Client: My target is YqeK from Spiroplasma, a symmetrical bis(5'-nucleosyl)-tetraphosphatase, and my binder is a nanobody.

Target: MGTYHDITKQWAKEKQEVYLTKYLPSFLKEPIQTWHSYTGYCYLKYDLLFTDKEILSAIKWHTVGHRQMTPFEMIIFVADKISAERNYPGIESYRALAEQDLMKAFQALLTMQFERAVMQTGLALLGNKLKLTYKEWKRGK

Starting nanobody: EVQLVESGGGLVQAGGSLRLSCVASGISLSELRLAWYRQPPGNERDWVATIIDDVPAYADSVKGRFTVSRDNAKNTLYLQMNSLEPEDTATYYCWDQFRGIWGQGTLVTVSS

The predicted pose of the binder on its target:
């Protein structure tokens, strides 16, 4: 499971574009760095013929989430961001939080992702899917 | 300009207590994601504690002995350190994850 969420991450932009054009054309407007979630979903569903809808949805939304996250999808989202190979300043806090409270870890990581994206690209260039997920799940709003 | 200033360090005997403060200036505490780190002599900085949306988290080595809290009115993050051990000897730093800003640190020495 954990290795499949990034199965198309090394694909060239052009290959990912072909898959999105064919299967998820409305997602072409999303930032390129998030495309691997969507092309990974397409590849598993249409080429490898996976049928488990929960697994497919968790792959599709593991990078930026969506409005109706299930606990399983939250686990995959969180695991992707705190896995043992990740090494960014502050990761220790999220690993500890995830052991205590999955929902709080999900919300904290989503907020960090949103704030970093705003600082790096500005709000106007931020992908619409991330904005919708953040608005739905941010704490105290 | 955003600044973080730690205070409250000092020399204390094993079993003792200290309370550290980190005062933020130039920004509201609500716009920061602060954590406590420490650097023992001759070693790398290690994570100690953080508070995220009023939920504290602790390194295993300090759990049950240290308490992180904040006072938004004073723009201050606190670290209450109880049952101190010689292994807690370090310079303690306040860190903001969003901007990557460190304080200057406050030295804590725990004698046996």
């Amino acid at each position: 499971m954990g290795t499949y969420h990034d199965i198309t991450k090394q694909w060239a932009k052009e290959k990912q574009e072909v898959y999105l054009t064919k299967y998820l054309p409305s997602f072409l407007k999303e930032p390129i760095q998030t495309w691997h979630s969507y092309t990974g979903y397409c590849y598993l569903k249409y080429d490898l013929l996976f049928t488990d809808k929960e697994i497919l949805s968790a792959i599709k939304w593991h990078t930026v989430g969506h409005r109706q996250m299930t606990p399983f999808e939250m686990i995959i989202f969180v695991a992707d961001k705190i896995s043992a190979e990740r090494n960014y300043p502050g990761i220790e806090s999220y690993r500890a939080l995830a052991e205590q409270d999955l929902m709080k870890a999900f919300q904290a990581l989503l907020t960090m992702q949103f704030e970093r994206a705003v600082m790096q690209t500005g709000l106007a260039l931020l992908g619409n899917k991330l904005k919708l997920t953040y608005k739905e799940w941010k704490r105290g709003k | 300009e955003v600044q973080l200033v730690e205070s409250g360090g000092g020399l204390v005997q094993a079993g003792g207590s200290l309370r550290l403060s980190c005062v933020a200036s130039g920004i509201s505490l609500s716009e920061l994601r602060l954590a406590w780190y420490r650097q023992p002599p001759g070693n790398e900085r290690d994570w100690v504690a953080t508070i995220i949306d009023d939920v504290p988290a602790y390194a295993d080595s300090v759990k049950g002995r240290f308490t992180v809290s904040r006072d938004n009115a004073k723009n201050t993050l606190y670290l209450q350190m109880n049952s101190l051990e010689p292994e807690d000897t370090a310079t303690y730093y306040c860190w903001d994850q969003f901007r990557g800003i460190w304080g200057q640190g406050t030295l804590v020495t725990v004698s046996s």

Where does it sit?

Consultant: On a mostly helical surface of the target, running from Glu92 to Met119, with loop residues Pro89, Gly90 and Arg139 alongside. Numbering is sequential along each chain, with no antibody scheme. Every structure and binding outcome here is a computed prediction, not a measurement.

Client: What does Q97E in CDR3 do?

Consultant: The modelled interface improves, and this design becomes the parent, the base for further mutations. Like glutamine, glutamate packs against target Tyr94 and hydrogen-bonds to it, but the bond to the target's Pro89 backbone goes. A carboxylate may be a better partner for the tyrosine hydroxyl, though the contacts alone don't explain the gain.

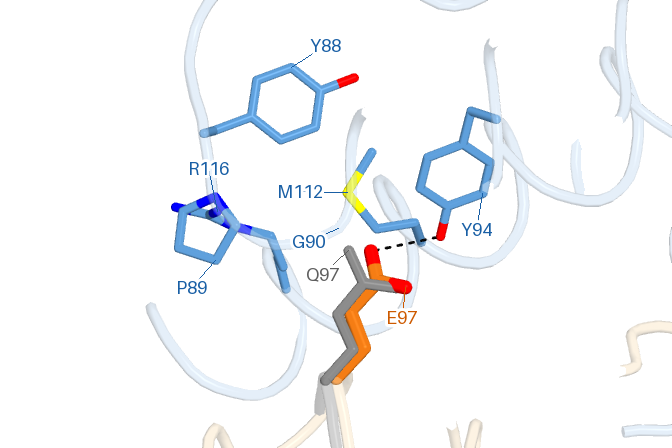
Q97E near target Pro89 and Tyr94, with the old side chain gray, the new one orange and target residues blue. Throughout, dashed lines are the polar contacts of just the one model drawn; the text goes by what most predictions agree on, which may be fewer bonds.

Client: And S30L in CDR1, with E97T, F98M and R99E in CDR3?

Consultant: The modelled interface deteriorates sharply, leaving no reliable pose. In the parent, Glu97 bonds to target Tyr94, Phe98 rests on target Thr111 and Glu115, and Arg99 on target Met119. A new negative charge near Glu115 could be unfavorable, but the mutations can't be judged separately.

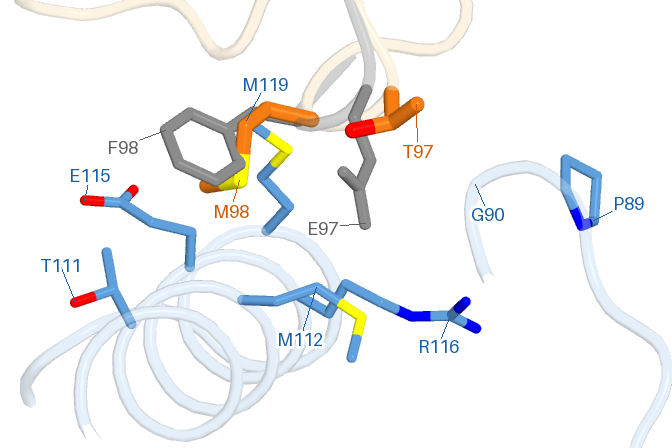
F98M and E97T overlaid on the parent's pose, near target Thr111, Glu115 and Met119.

Client: What about R33Q alone, in CDR1?

Consultant: It makes the modelled interface deteriorate severely, with no dependable placement. Arg33 hydrogen-bonds to the target's Tyr94 and Ala108 backbone, and packs against Ala108. Glutamine is shorter and uncharged, so it probably can't span the same partners.

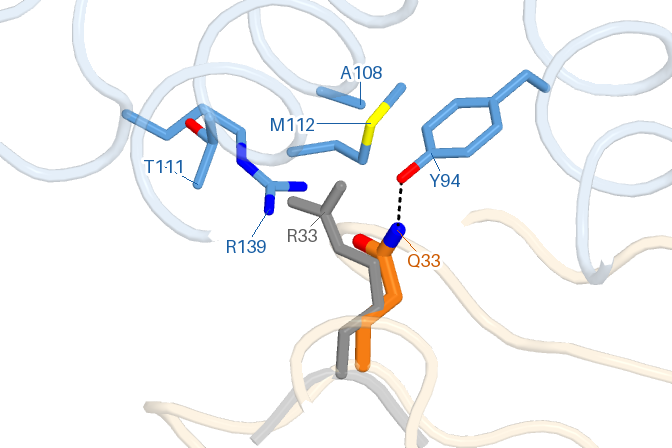
R33Q near target Tyr94 and Ala108.

Client: Suppose R33Y comes with S30E and R99I?

Consultant: Again the modelled interface deteriorates greatly, and the pose is uncertain. Ser30 only grazes target Lys141, while Arg99 lies against target Met119. Trading the flexible Arg33 for a rigid ring may be enough, considering the glutamine result, but isn't isolated here.

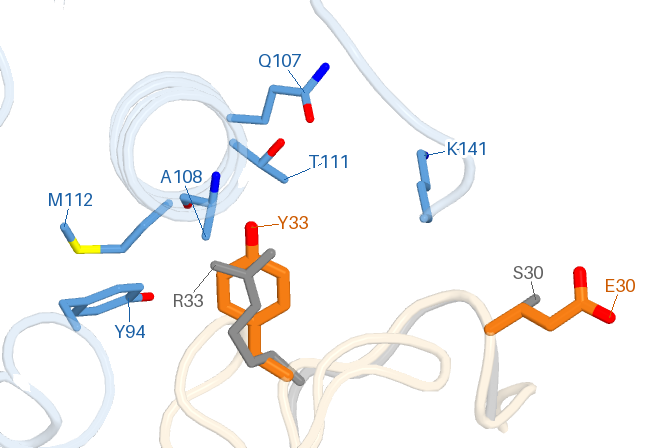
R33Y and S30E overlaid on the parent's pose, near target Tyr94, Ala108 and Lys141.

Client: How about S28T in CDR1, A57V in CDR2, and E97I and G100Q in CDR3?

Consultant: Together they improve the modelled interface, giving a new parent. Where Ala57 hardly reached the target, valine packs against its Ser93, Ala96 and Leu97, a largely nonpolar patch. The binder's new Gln100 meets target Pro89, while Thr28 makes no steady contact. Ile97 gives up the bond to target Tyr94, and Arg33 switches to a salt bridge with target Glu115. The added packing plausibly helps, but no single mutation can take the credit.

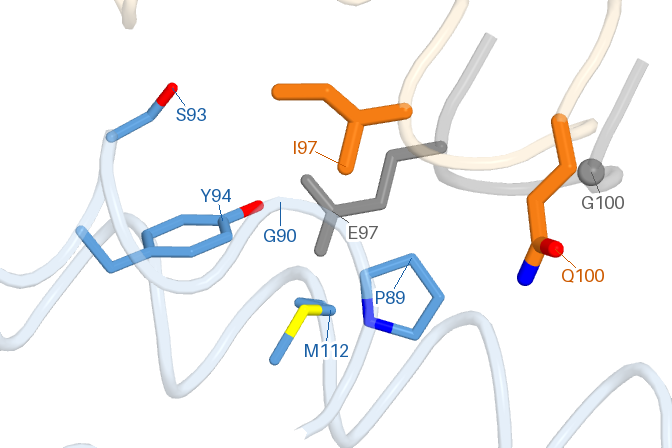
E97I and G100Q near target Pro89, Gly90 and Tyr94.

Client: And returning to glutamine with I97Q?

Consultant: The modelled interface holds about level, so the parent stays. Gln97 and Arg33 both regain hydrogen bonds to target Tyr94, but Arg33's salt bridge goes, as does the bond from framework Trp47 to target Ser93. The gains and losses seem to cancel.

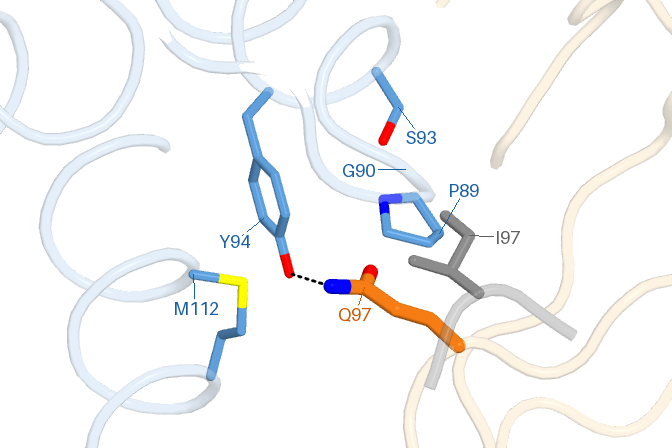
I97Q near target Ser93 and Tyr94.

Client: What follows from R33Y, V57I and F98M?

Consultant: A steep deterioration of the modelled interface, with no trustworthy pose. Tyrosine can't form Arg33's salt bridge, and methionine replaces the ring lying on target Glu115, Arg116 and Met119. With those changes present, this says little about isoleucine at 57.

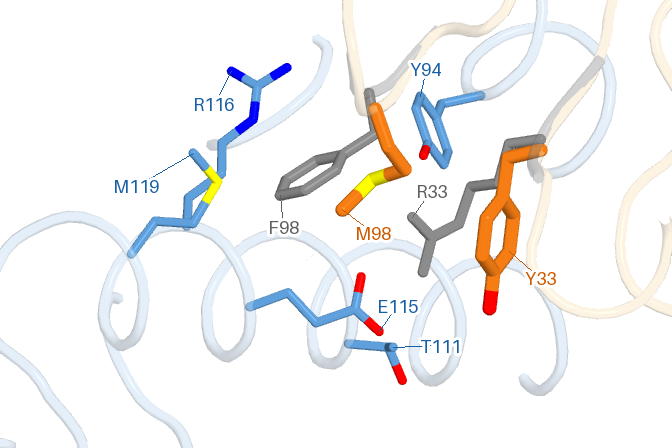
F98M and R33Y overlaid on the parent's pose, near target Glu115, Arg116 and Met119.

Client: What of D53L and D54Y in CDR2, plus W95G and I97T in CDR3?

Consultant: The modelled interface deteriorates badly, and no clear pose emerges. The mutations remove acidic groups beside target Arg139, along with the tryptophan covering target Pro89 and Gly90. Aromatic rings stack well on proline and glycine offers no substitute, so that loss may contribute.

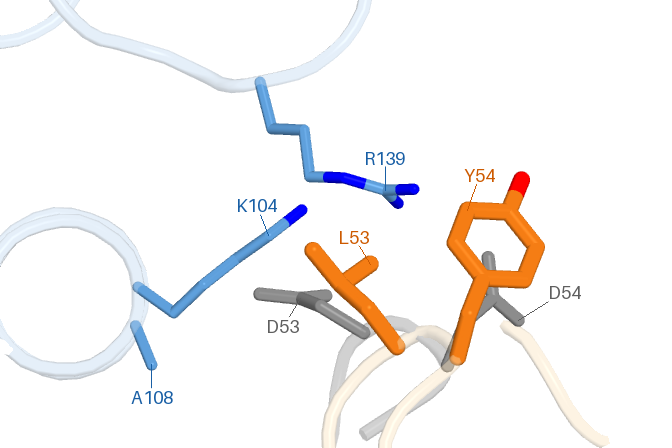
D53L and D54Y overlaid on the parent's pose, near target Lys104 and Arg139.

Client: And R33H and F98L, with T50Y and D54G in CDR2?

Consultant: Here the modelled interface deteriorates markedly, without a credible pose. Thr50 packs against and hydrogen-bonds to target Ser93, where tyrosine may be too bulky. Arg33's salt bridge and Phe98's ring are also removed, so the cause is unresolved.

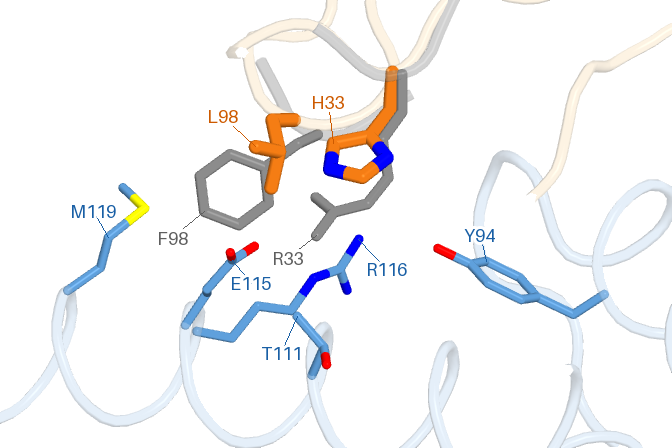
F98L and R33H overlaid on the parent's pose, near target Glu115 and Arg116.

Client: How do R33A, T50V and F98H fare?

Consultant: They leave the modelled interface much deteriorated and the placement unreliable. Alanine can't reach target Glu115, valine lacks the hydroxyl to bond with target Ser93, and histidine is smaller and more polar than phenylalanine. Any of these could matter.

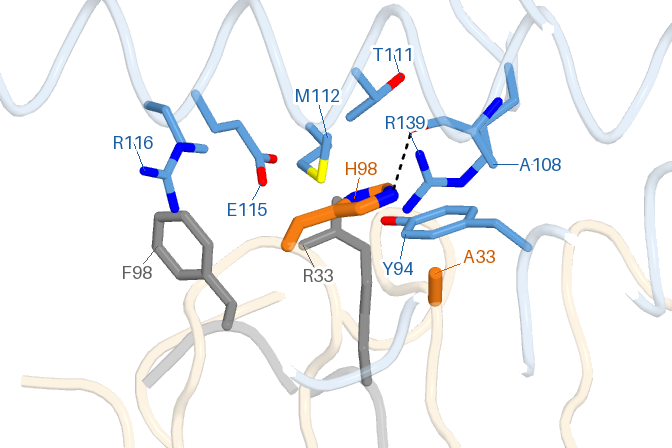
F98H and R33A near target Tyr94, Glu115 and Arg116.

Client: What about V55Q and P56T in CDR2, with W95K and I97L?

Consultant: The modelled interface is essentially unchanged, and the parent is kept. Gln55 retains valine's packing on target Leu97 and Lys104, and both it and the Thr56 backbone bond to target Gln100. Asp54 gains a salt bridge to target Lys104. However, Lys95 only brushes the target loop that tryptophan covered, and Leu97 of the binder makes little contact. The polar gains may offset lost packing.

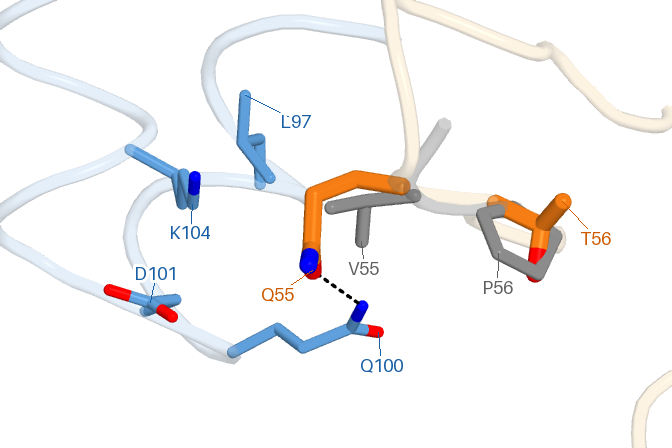
V55Q and P56T near target Leu97, Gln100 and Lys104.

Client: And I52V and P56L in CDR2, with I97F and F98Y?

Consultant: The modelled interface deteriorates heavily, with no convincing pose. Ile52 sits against target Ser93, Tyr94 and Leu97, so valine might leave a gap, while larger CDR3 side chains might crowd the surface. Neither idea is tested alone.

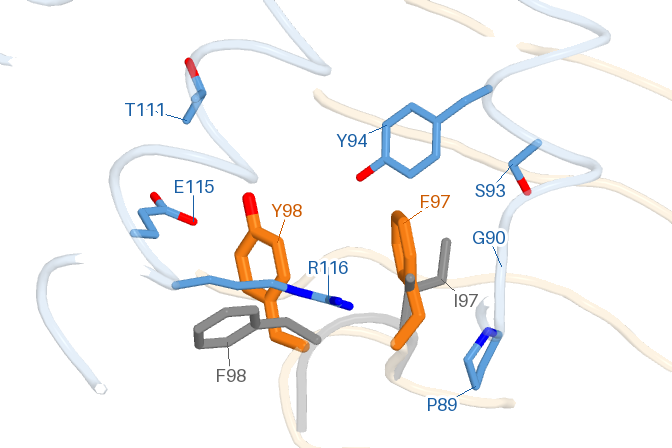
F98Y and I97F overlaid on the parent's pose, near target Tyr94 and Glu115.

Client: What happens with P56F, V57L and I97E?

Consultant: The modelled interface improves, and this becomes the parent. Leu57 covers the same patch as valine, and Phe56 has no steady target contact. Glu97 bonds to target Tyr94 and packs against it and target Met112. Arg33 leaves its salt bridge and returns to the target's Tyr94 and Ala108. The earlier Q97E result suggests glutamate contributes, though its share here is unknown.

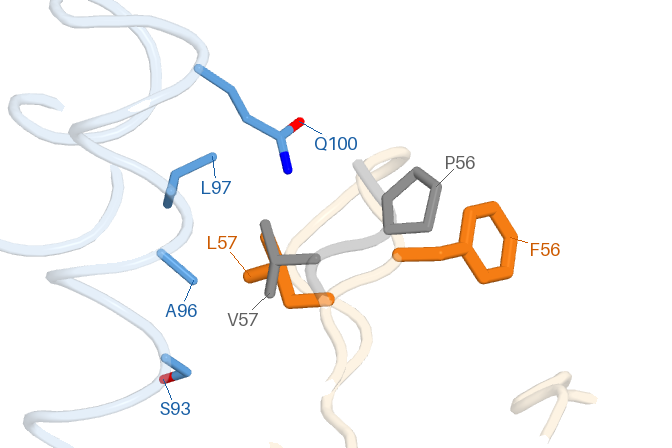
V57L and P56F near target Ser93, Ala96 and Leu97.

Client: And T50Y, I52S, D54I and E97P?

Consultant: These deteriorate the modelled interface drastically, and the pose is no longer reliable. Serine removes Ile52's nonpolar contact with target Tyr94, Leu97 and Ala108. Proline can't keep Glu97's hydrogen bond, and Tyr50 may crowd target Ser93. The effects can't be disentangled.

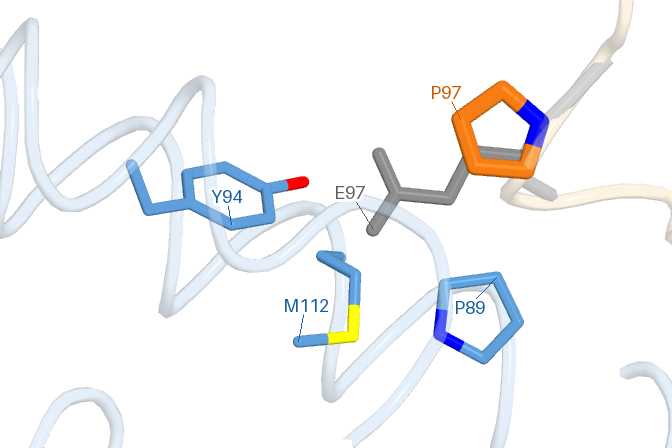
E97P overlaid on the parent's pose, near target Tyr94 and Met112.

Client: What does R33M do by itself?

Consultant: The modelled interface deteriorates, though a pose survives. Methionine packs against target Ser93 and Tyr94 but loses arginine's hydrogen bonds, and Ile52 slips off that tyrosine. A long, flexible chain apparently replaces only part of what arginine provides.

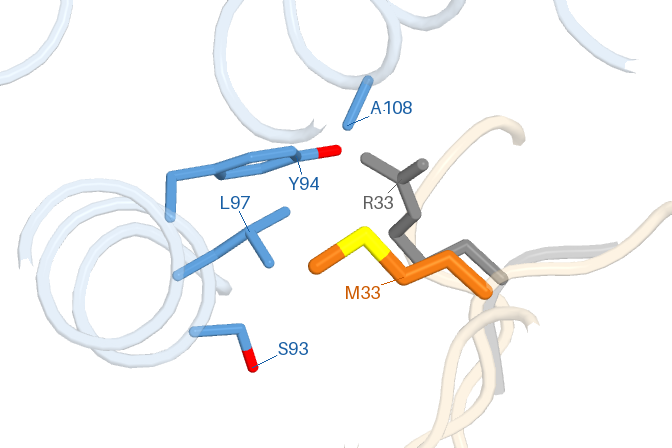
R33M near target Ser93, Tyr94 and Ala108, with the parent overlaid on the new pose.

Client: And D54T?

Consultant: There is no appreciable change in the modelled interface, so it isn't adopted. Asp54 has no steady contact in this parent and threonine only skims target Lys104, suggesting the charge is dispensable here.

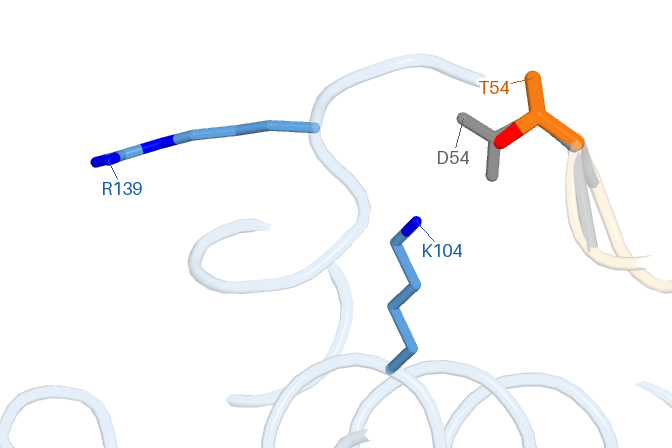
D54T near target Lys104 and Arg139.

Client: What about T50D, D54Y, L57S and R99K?

Consultant: The deterioration of the modelled interface is large, with no reliable pose. Ser57 strips nonpolar bulk from the patch around target Ala96 and Leu97, and Asp50 may bury a charge against target Ser93. Lysine also replaces the arginine on target Met119, so the explanation stays tentative.

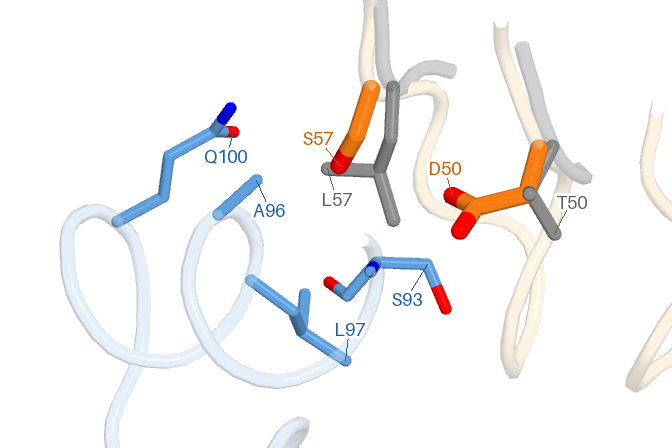
L57S and T50D overlaid on the parent's pose, near target Ser93, Ala96 and Leu97.

Client: Which design comes out best overall?

Consultant: The one from P56F, V57L and I97E, which carries S28T, P56F, A57L, Q97E and G100Q relative to the start. Its modelled interface improves greatly on the original, though the prediction is only moderately confident.

Final nanobody: EVQLVESGGGLVQAGGSLRLSCVASGITLSELRLAWYRQPPGNERDWVATIIDDVFLYADSVKGRFTVSRDNAKNTLYLQMNSLEPEDTATYYCWDEFRQIWGQGTLVTVSS

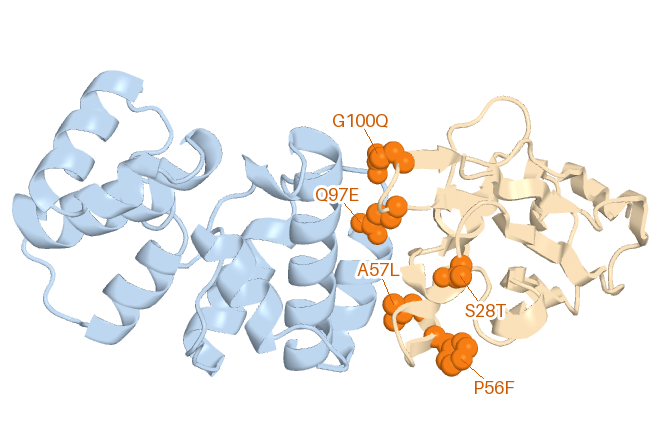
The final complex, with the target pale blue, the binder pale orange and side chains that differ from the start as orange spheres.

Client: So what does this target want from a binder?

Consultant: The predictions favor arginine at 33 and glutamate at 97, both hydrogen-bonding to target Tyr94, with the arginine also reaching the target's Ala108 backbone. Those two positions have support from single mutations.

On evidence from combined mutations, they also favor valine or leucine at 57 against target Ala96 and Leu97, and keeping Thr50 small, Ile52 nonpolar and Phe98 on the target helix around Glu115. Framework Tyr37 and Trp47 meet target Glu92 and Ser93 but are never varied. Trp95 covers target Pro89, yet can be replaced in at least one combination, and position 54 tolerates threonine.

Above all, the predictions argue against replacing Arg33. More tentatively, they disfavor bulk or charge at 50, small polar residues at 52 or 57, and substituting Phe98.